The target is the chaperone modulatory protein CbpM: MATHAEIMICTDELCQRISVTVTDMREIVAHGIIEPVNADPDDWQFTPETATLAARAVRLHRDLQIDWPGVALALELLDELQQLKRENRRLLRRLERFG

The starting nanobody, numbered sequentially along its chain, was: QVQLVESGGGLVQAGGSLRLSCAVSGRTDDITAYGWFRQAPGKEREFVAGIIVSSGTTYVADSAKGRFTISRDNAKNSVYLQMDSLKPEDTALYYCAARRGNPYLPLRKEYRYKYWGQGTQVTVSS

Predicted complex (target, then binder):
């Protein structure tokens, strides 16, 4: 059973997984799309969940043909939308319990 | 609605230790991460440490690396910041913060945190 220890992914491995250059990866981090666990750019380490987010960012970049700042905005808006949907479902369930 | 109440601040000598506590109450079931931030006089508020609820993964600012440890006790709904080897430059008002949403979007960005405590003062004298 996994504890809270995580398998970390280095920059080169992540770049290979999602088919981007190290230059692109630095842009992705610089625009606040993902965040490494540590601050040293020569030794960035990422969680598997962060790798999943990075893959999504690359798909948005490619599929919508938008630059990295646009991808950052899109991910922010998608996250807010999901939070609003969850809150809406919660409120509807409360109304049903009183109805 | 989430309420955060910090405690454990105070006056301490350089090289000393303090443990800050953040009591969390209210609707917490979809909080995804907690953070500690600090604001020194005349400076902008800055990230100190953060923790992702689901994985326990922690992030610590370079200025605090090796000295500060964030932890969480789910049973007590509390978040802690253990501060060791304190320096005068650690003097600041320390805030506990909480956020919802995808915790793997950057934890260091204070605008992502929607819920904030009032802060607890830490003063480190030489």
């Amino acid at each position: 059973m996994a504890t809270h220890a995580e398998i970390m992914i280095c920059t080169d491995e992540l770049c290979q997984r999602i088919s981007v250059t190290v230059t692109d990866m630095r842009e992705i981090v610089a625009h606040g799309i993902i965040e490494p666990v540590n601050a040293d750019p020569d030794d960035w380490q990422f969680t598997p969940e962060t790798a999943t987010l990075a893959a999504r960012a690359v798909r948005l970049h490619r599929d919508l043909q938008i630059d990295w700042p646009g991808v950052a905005l899109a991910l922010e808006l998608l996250d807010e939308l999901q939070q609003l949907k969850r809150e809406n479902r919660r409120l509807l369930r409360r109304l049903e319990r009183f109805g | 609605q989430v309420q955060l109440v910090e405690s454990g601040g105070g006056l301490v000598q350089a090289g000393g230790s303090l443990r800050l506590s953040c009591a969390v109450s209210g609707r917490t079931d979809d909080i995804t991460a907690y953070g500690w931030f600090r604001q020194a006089p005349g400076k902008e508020r800055e990230f100190v440490a953060g923790i992702i609820v689901s994985s326990g993964t922690t992030y610590v600012a370079d200025s605090a690396k090796g000295r500060f440890t964030i932890s969480r006790d789910n049973a007590k709904n509390s978040v802690y910041l253990q501060m060791d080897s304190l320096k005068p430059e650690d003097t600041a008002l320390y805030y506990c913060a909480a956020r919802r949403g995808n915790p793997y979007l950057p934890l260091r960005k204070e605008y992502r945190y929607k819920y904030w405590g009032q802060g607890t003062q830490v003063t480190v004298s030489s």

Every structure and binding outcome here was computed rather than measured.

The first step was Arg108Ser in the nanobody's CDR3 loop, where arginine held the target's Glu35 through a salt bridge, packing and a backbone hydrogen bond. The predicted effect on binding was about neutral, so the starting sequence remained the working design. Serine also hydrogen-bonded to Glu35, perhaps offsetting the lost charge pairing.

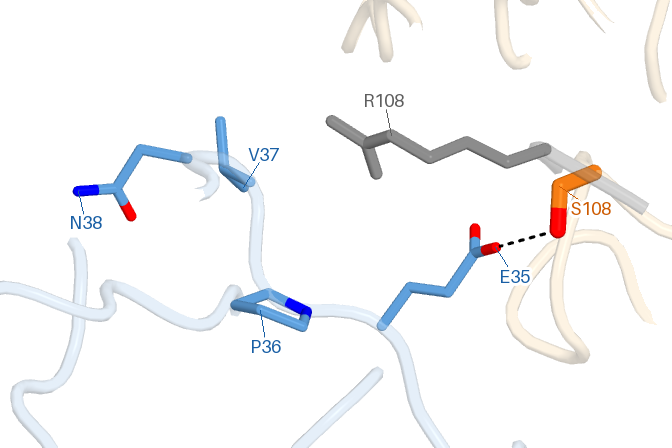
Arg108Ser, with the old side chain gray, the new one orange, and target residues Glu35, Pro36, Val37 and Asn38 blue. Only one of the repeated predictions is pictured each time, with dashes for its possible hydrogen bonds; the text goes by what most predictions agree on, which may be fewer bonds.

Next came Gly101Asn/Pro106Thr in CDR3. Glycine had grazed target Asp79 and Gln83, while proline lay along the target loop from Gly32 to Glu35. In the model, the pair appeared to enhance binding, and both were kept. Asn101 made only light contact, but Thr106 formed a backbone-to-backbone hydrogen bond with target Ile33 and also bonded to target Glu76. Threonine offers a backbone NH and a hydroxyl that proline lacks, a plausible advantage, though neither replacement was tested alone.

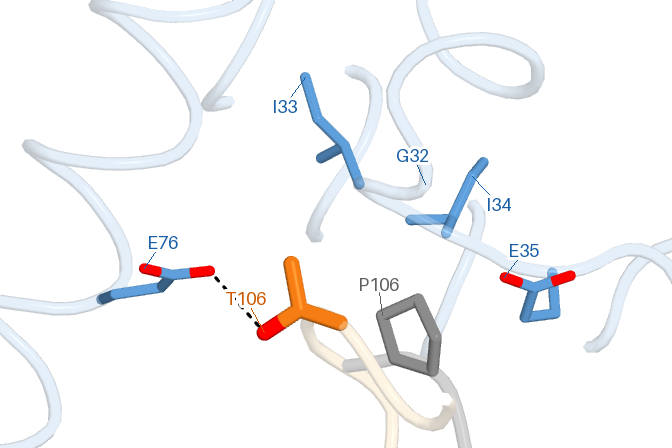
Pro106Thr beside target residues Gly32 to Glu35 and Glu76.

Lys109Asn changed a CDR3 lysine that only brushed the target's His31. This variant was expected to bind more strongly than the working design and took its place. Asn109 hydrogen-bonded to target Glu76, which binder Tyr111 released, and binder Arg112 settled against target Asp79. The shorter side chain may have let the loop fit this acidic helix better.

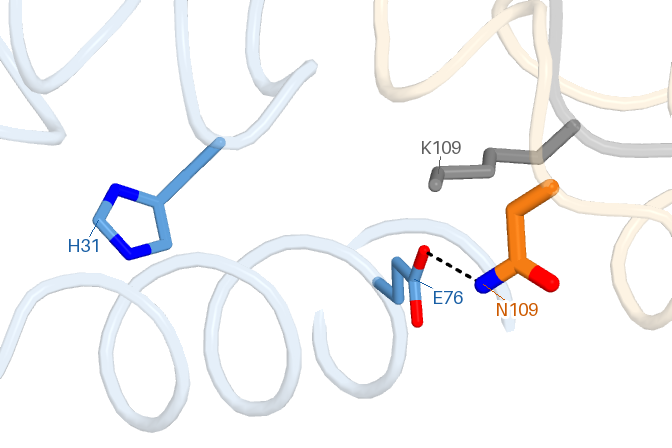
Lys109Asn with target His31 and Glu76.

Ser54Leu altered a CDR2 serine with no lasting target contact. The model expected binding to hold, and serine stayed. Leucine found no partner either, which probably explains the indifference.

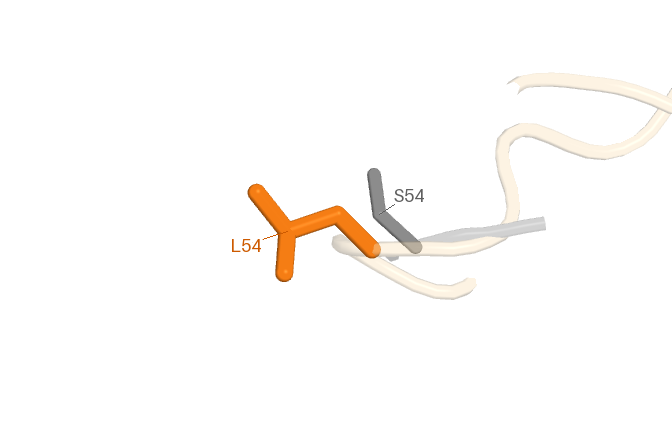
Ser54Leu, with no target residue close enough to draw.

Arg100Ser shortened a CDR3 side chain that just reached target Gln83. The mutant was predicted to bind far less tightly than the working design and was dropped. Serine gained a backbone hydrogen bond to Gln83, but the salt bridges from binder Arg27 to target Glu87 and binder Lys114 to target Glu80 disappeared. Arginine may have helped indirectly, through loop shape or charge.

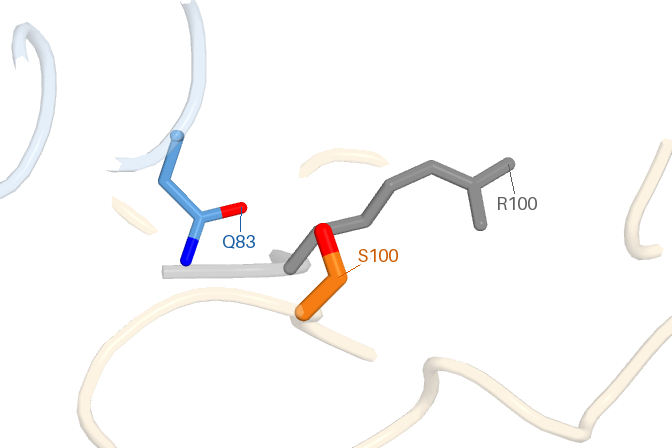
Arg100Ser next to target Gln83.

Leu105Phe enlarged a CDR3 residue nestled against target Leu75, Glu76 and Asp79. Its computed effect on binding was strongly negative. Phenylalanine reached target Leu53, but the nanobody shifted and its Thr106 lost the backbone bond to target Ile33. The rigid ring was probably too bulky to fit without displacing its neighbors.

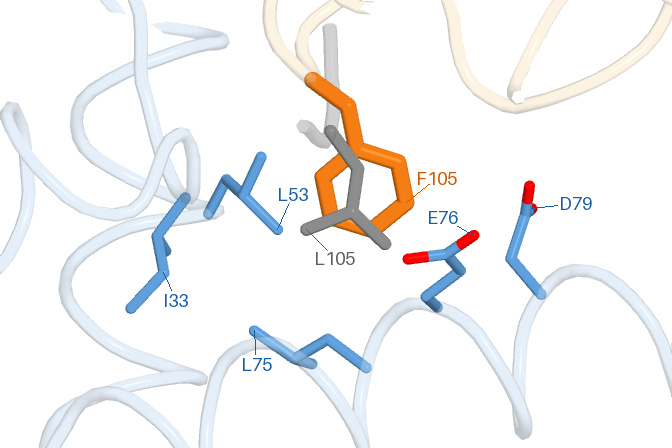
Leu105Phe among target Ile33, Leu53, Leu75, Glu76 and Asp79.

Asp30Glu lengthened a CDR1 residue lying near the target's similarly charged Glu87. As modeled, it appeared to impair binding severely. No reliable complex emerged, so the contacts cannot say why, though a longer acid might have increased the repulsion.

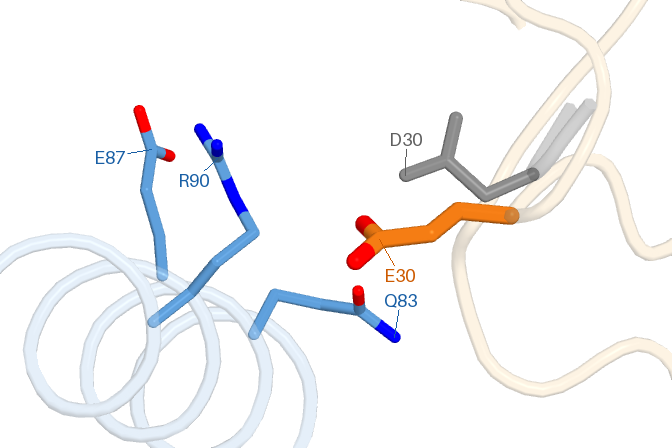
Asp30Glu near target Gln83, Glu87 and Arg90.

Tyr104Phe removed the hydroxyl from a CDR3 ring resting on target Glu49 and Thr50. Binding was expected to be much weaker than the working design's. The ring kept only its Glu49 contact, and binder Thr106 lost its hydrogen bonds to target Ile33 and Glu76. The hydroxyl may therefore help position this whole stretch of loop.

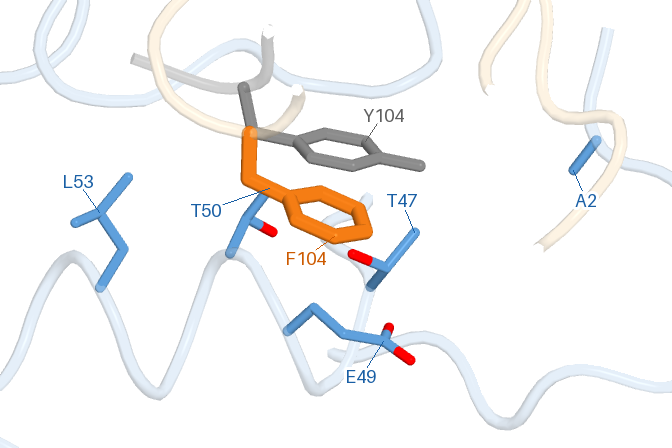
Tyr104Phe with target Thr47, Glu49, Thr50 and Leu53.

Lys114Asn replaced the CDR3 lysine that formed a salt bridge with target Glu80. The model expected binding to fall sharply. Asparagine made no persistent contact, and the backbone bond between binder Thr106 and target Ile33 vanished again. A short, neutral side chain presumably could not tether the loop to the acidic helix.

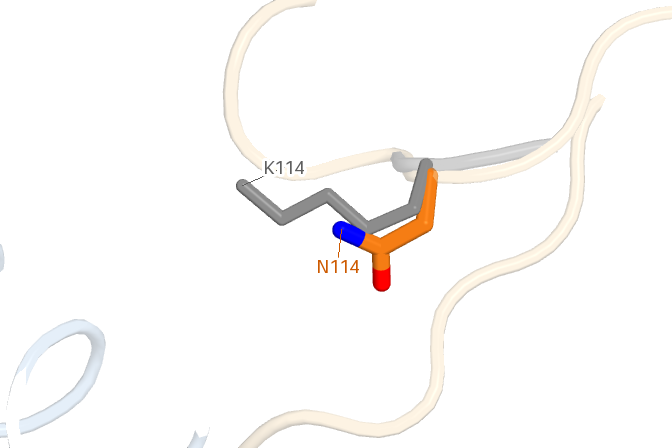
Lys114Asn, with the old binder laid onto the new pose and no target residue near enough to draw.

Thr57Leu/Tyr111Lys changed a CDR2 and a CDR3 residue, neither of which was by then in regular contact with the target. The double mutant was predicted to bind more tightly and became the working design. Leu57 skimmed target Val37 and Thr47, while Lys111 had no stable partner. These sparse contacts do not explain the gain, although extra nonpolar surface or positive charge could have contributed.

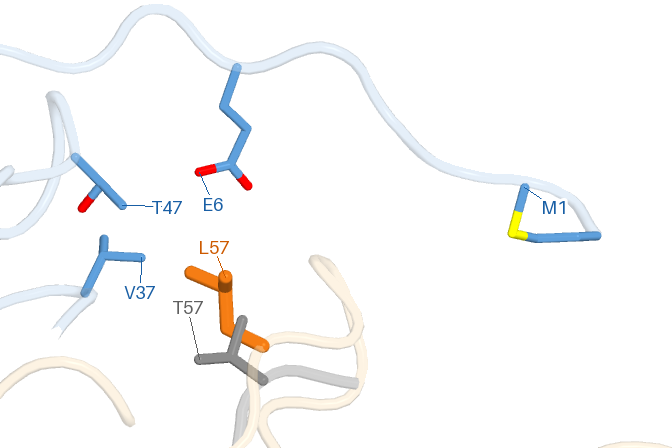
Thr57Leu with target Met1, Glu6, Val37 and Thr47.

Tyr104Ile/Arg112Ile followed in CDR3. The tyrosine lay against target Glu49 and Thr50, while the arginine bonded to the backbone of target Glu76 and formed salt bridges with Asp79 and Glu80. The predicted effect on binding was heavily negative. The model could not place the variant with confidence, and losing the ring, the charge or both could have been responsible.

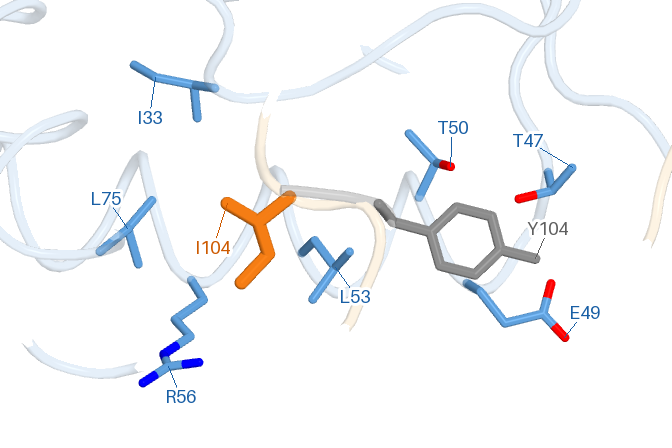
Tyr104Ile amid target residues including Glu49, Thr50 and Leu53.

Arg27Asp reversed a CDR1 charge that paired with target Glu87 but also pressed against the target's positive Arg90. It appeared to leave modeled binding essentially unaffected, and arginine was retained. Aspartate engaged neither residue, suggesting that the original attraction and repulsion had roughly canceled.

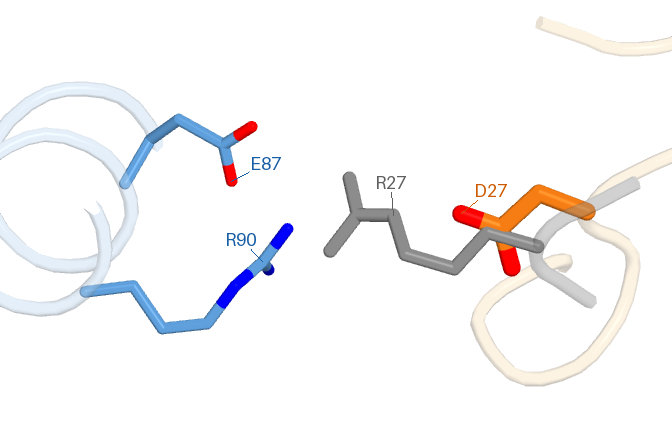
Arg27Asp beside target Glu87 and Arg90.

Arg27Trp/Leu105Lys changed that same arginine along with the CDR3 leucine seated against target Leu53, Leu75, Glu76 and Asp79. Expected binding was far weaker than the working design's, with no dependable structure to inspect. Putting a charge against the target's leucines seems a likely cost, but tryptophan's role was not separated out.

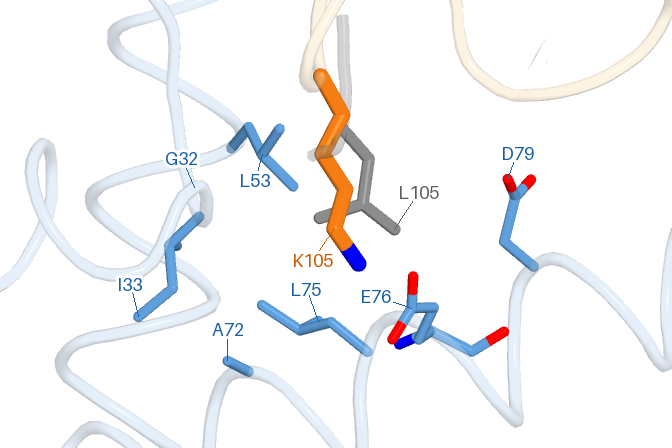
Leu105Lys among target residues including Leu53, Leu75, Glu76 and Asp79.

Ser55Thr/Tyr104Glu altered a CDR2 serine in glancing contact with target Glu6 and the CDR3 tyrosine on target Glu49 and Thr50. The model expected binding to drop steeply and settled on no convincing arrangement. The new glutamate may have been repelled by Glu49 while giving up the ring's packing, though the threonine could also have mattered.

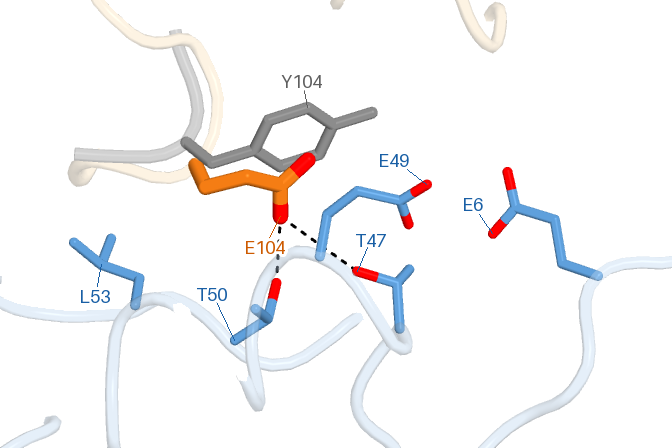
Tyr104Glu with target Glu6, Thr47, Glu49, Thr50 and Leu53.

Leu57Arg/Arg100Gln replaced two lightly engaged residues, the CDR2 leucine by target Val37 and Thr47 and the CDR3 arginine by target Gln83. The mutant was predicted to bind much less tightly than the working design. Its placement was too uncertain to interpret, but the result echoed the earlier removal of binder Arg100.

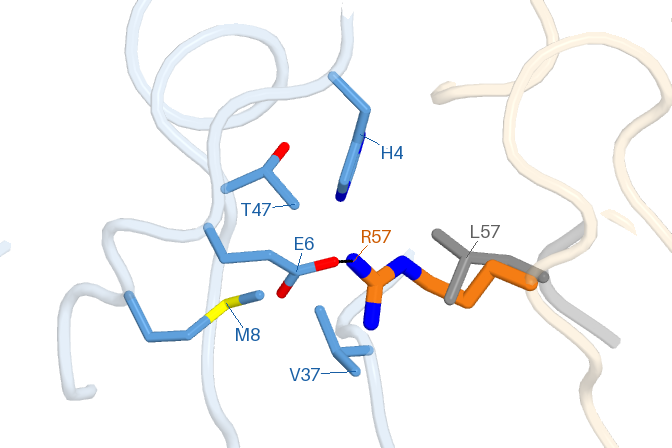
Leu57Arg near target His4, Glu6, Met8, Val37 and Thr47.

Tyr59Asn exchanged a CDR2 ring that leaned on target Glu35. The computed effect on binding was severely negative, and no trustworthy complex resulted. Asparagine was perhaps too small to cover that part of the target loop.

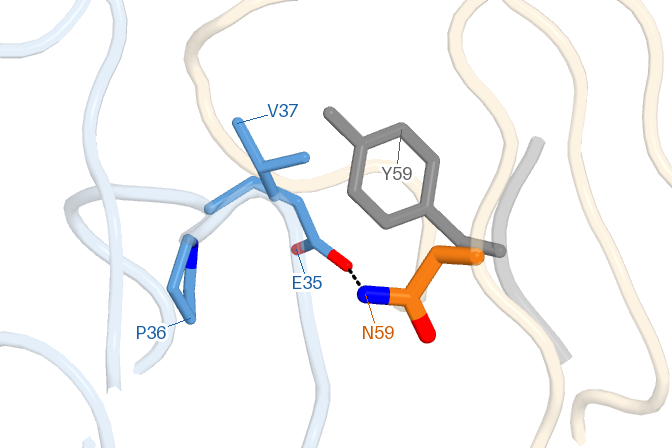
Tyr59Asn alongside target Glu35, Pro36 and Val37.

Thr106Pro/Asn109Pro changed two CDR3 residues that hydrogen-bonded to target Glu76, with the threonine also bonding to the backbone of target Ile33. The model expected binding to fall a long way. The nanobody shifted, its Pro106 returned to target Gly32 through Glu35, and its Pro109 found no steady partner. Proline cannot donate hydrogen bonds and restricts the backbone, so either replacement could have unsettled the loop.

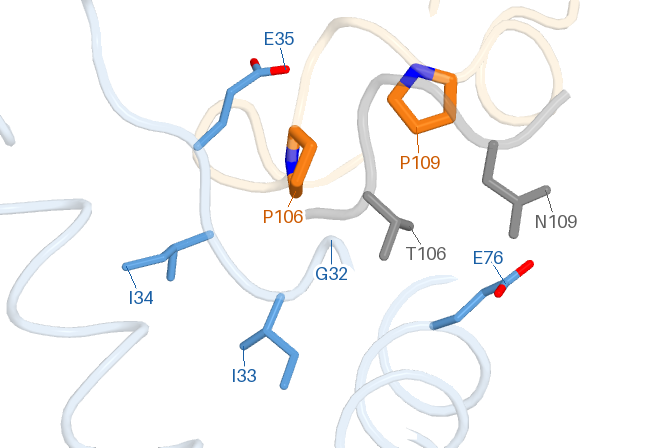
Thr106Pro/Asn109Pro with target Gly32 to Glu35 and Glu76.

The best design overall carried Gly101Asn/Pro106Thr, Lys109Asn and Thr57Leu/Tyr111Lys. It had a confidently modeled interface and was predicted to bind far better than the start.

Its sequence was: QVQLVESGGGLVQAGGSLRLSCAVSGRTDDITAYGWFRQAPGKEREFVAGIIVSSGLTYVADSAKGRFTISRDNAKNSVYLQMDSLKPEDTALYYCAARRNNPYLTLRNEKRYKYWGQGTQVTVSS

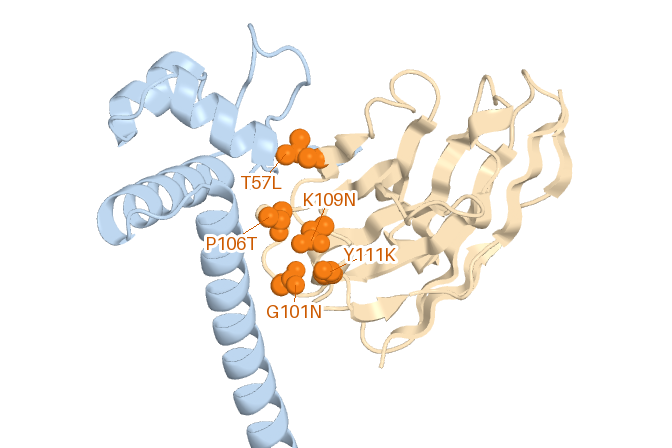
The final complex, with the target pale blue, the binder pale orange and side chains that differ from the start as orange spheres.

Against CbpM, the predictions favor a CDR3 that spans the target loop around Ile33 and the acidic helix bearing Glu76, Asp79 and Glu80. At its center, they prefer tyrosine at binder position 104, hydroxyl included, and leucine at 105 against target Leu53 and Leu75. Small hydrogen-bonding residues suit the surroundings: binder Thr106 reached target Ile33 and Glu76, while binder Asn101, Asn102 and Asn109 bonded to target Glu80, Asp79 and Glu76, respectively. In CDR2, the favored residue at 59 is a tyrosine lying on target Glu35.

The predictions also favor positive charge near the acidic helix. Binder Arg112 paired directly with target Asp79 and Glu80, and binder Arg100 and Lys114 were costly to replace even though neither was among the final design's main contacts. Binder positions 27, 54 and 108 tolerated the single replacements tried. The changes to avoid are losing the tyrosine at 59 or 104, putting a ring at 105, lengthening the acid at 30 and, judging only from paired replacements, adding charge at 105 or prolines at 106 and 109.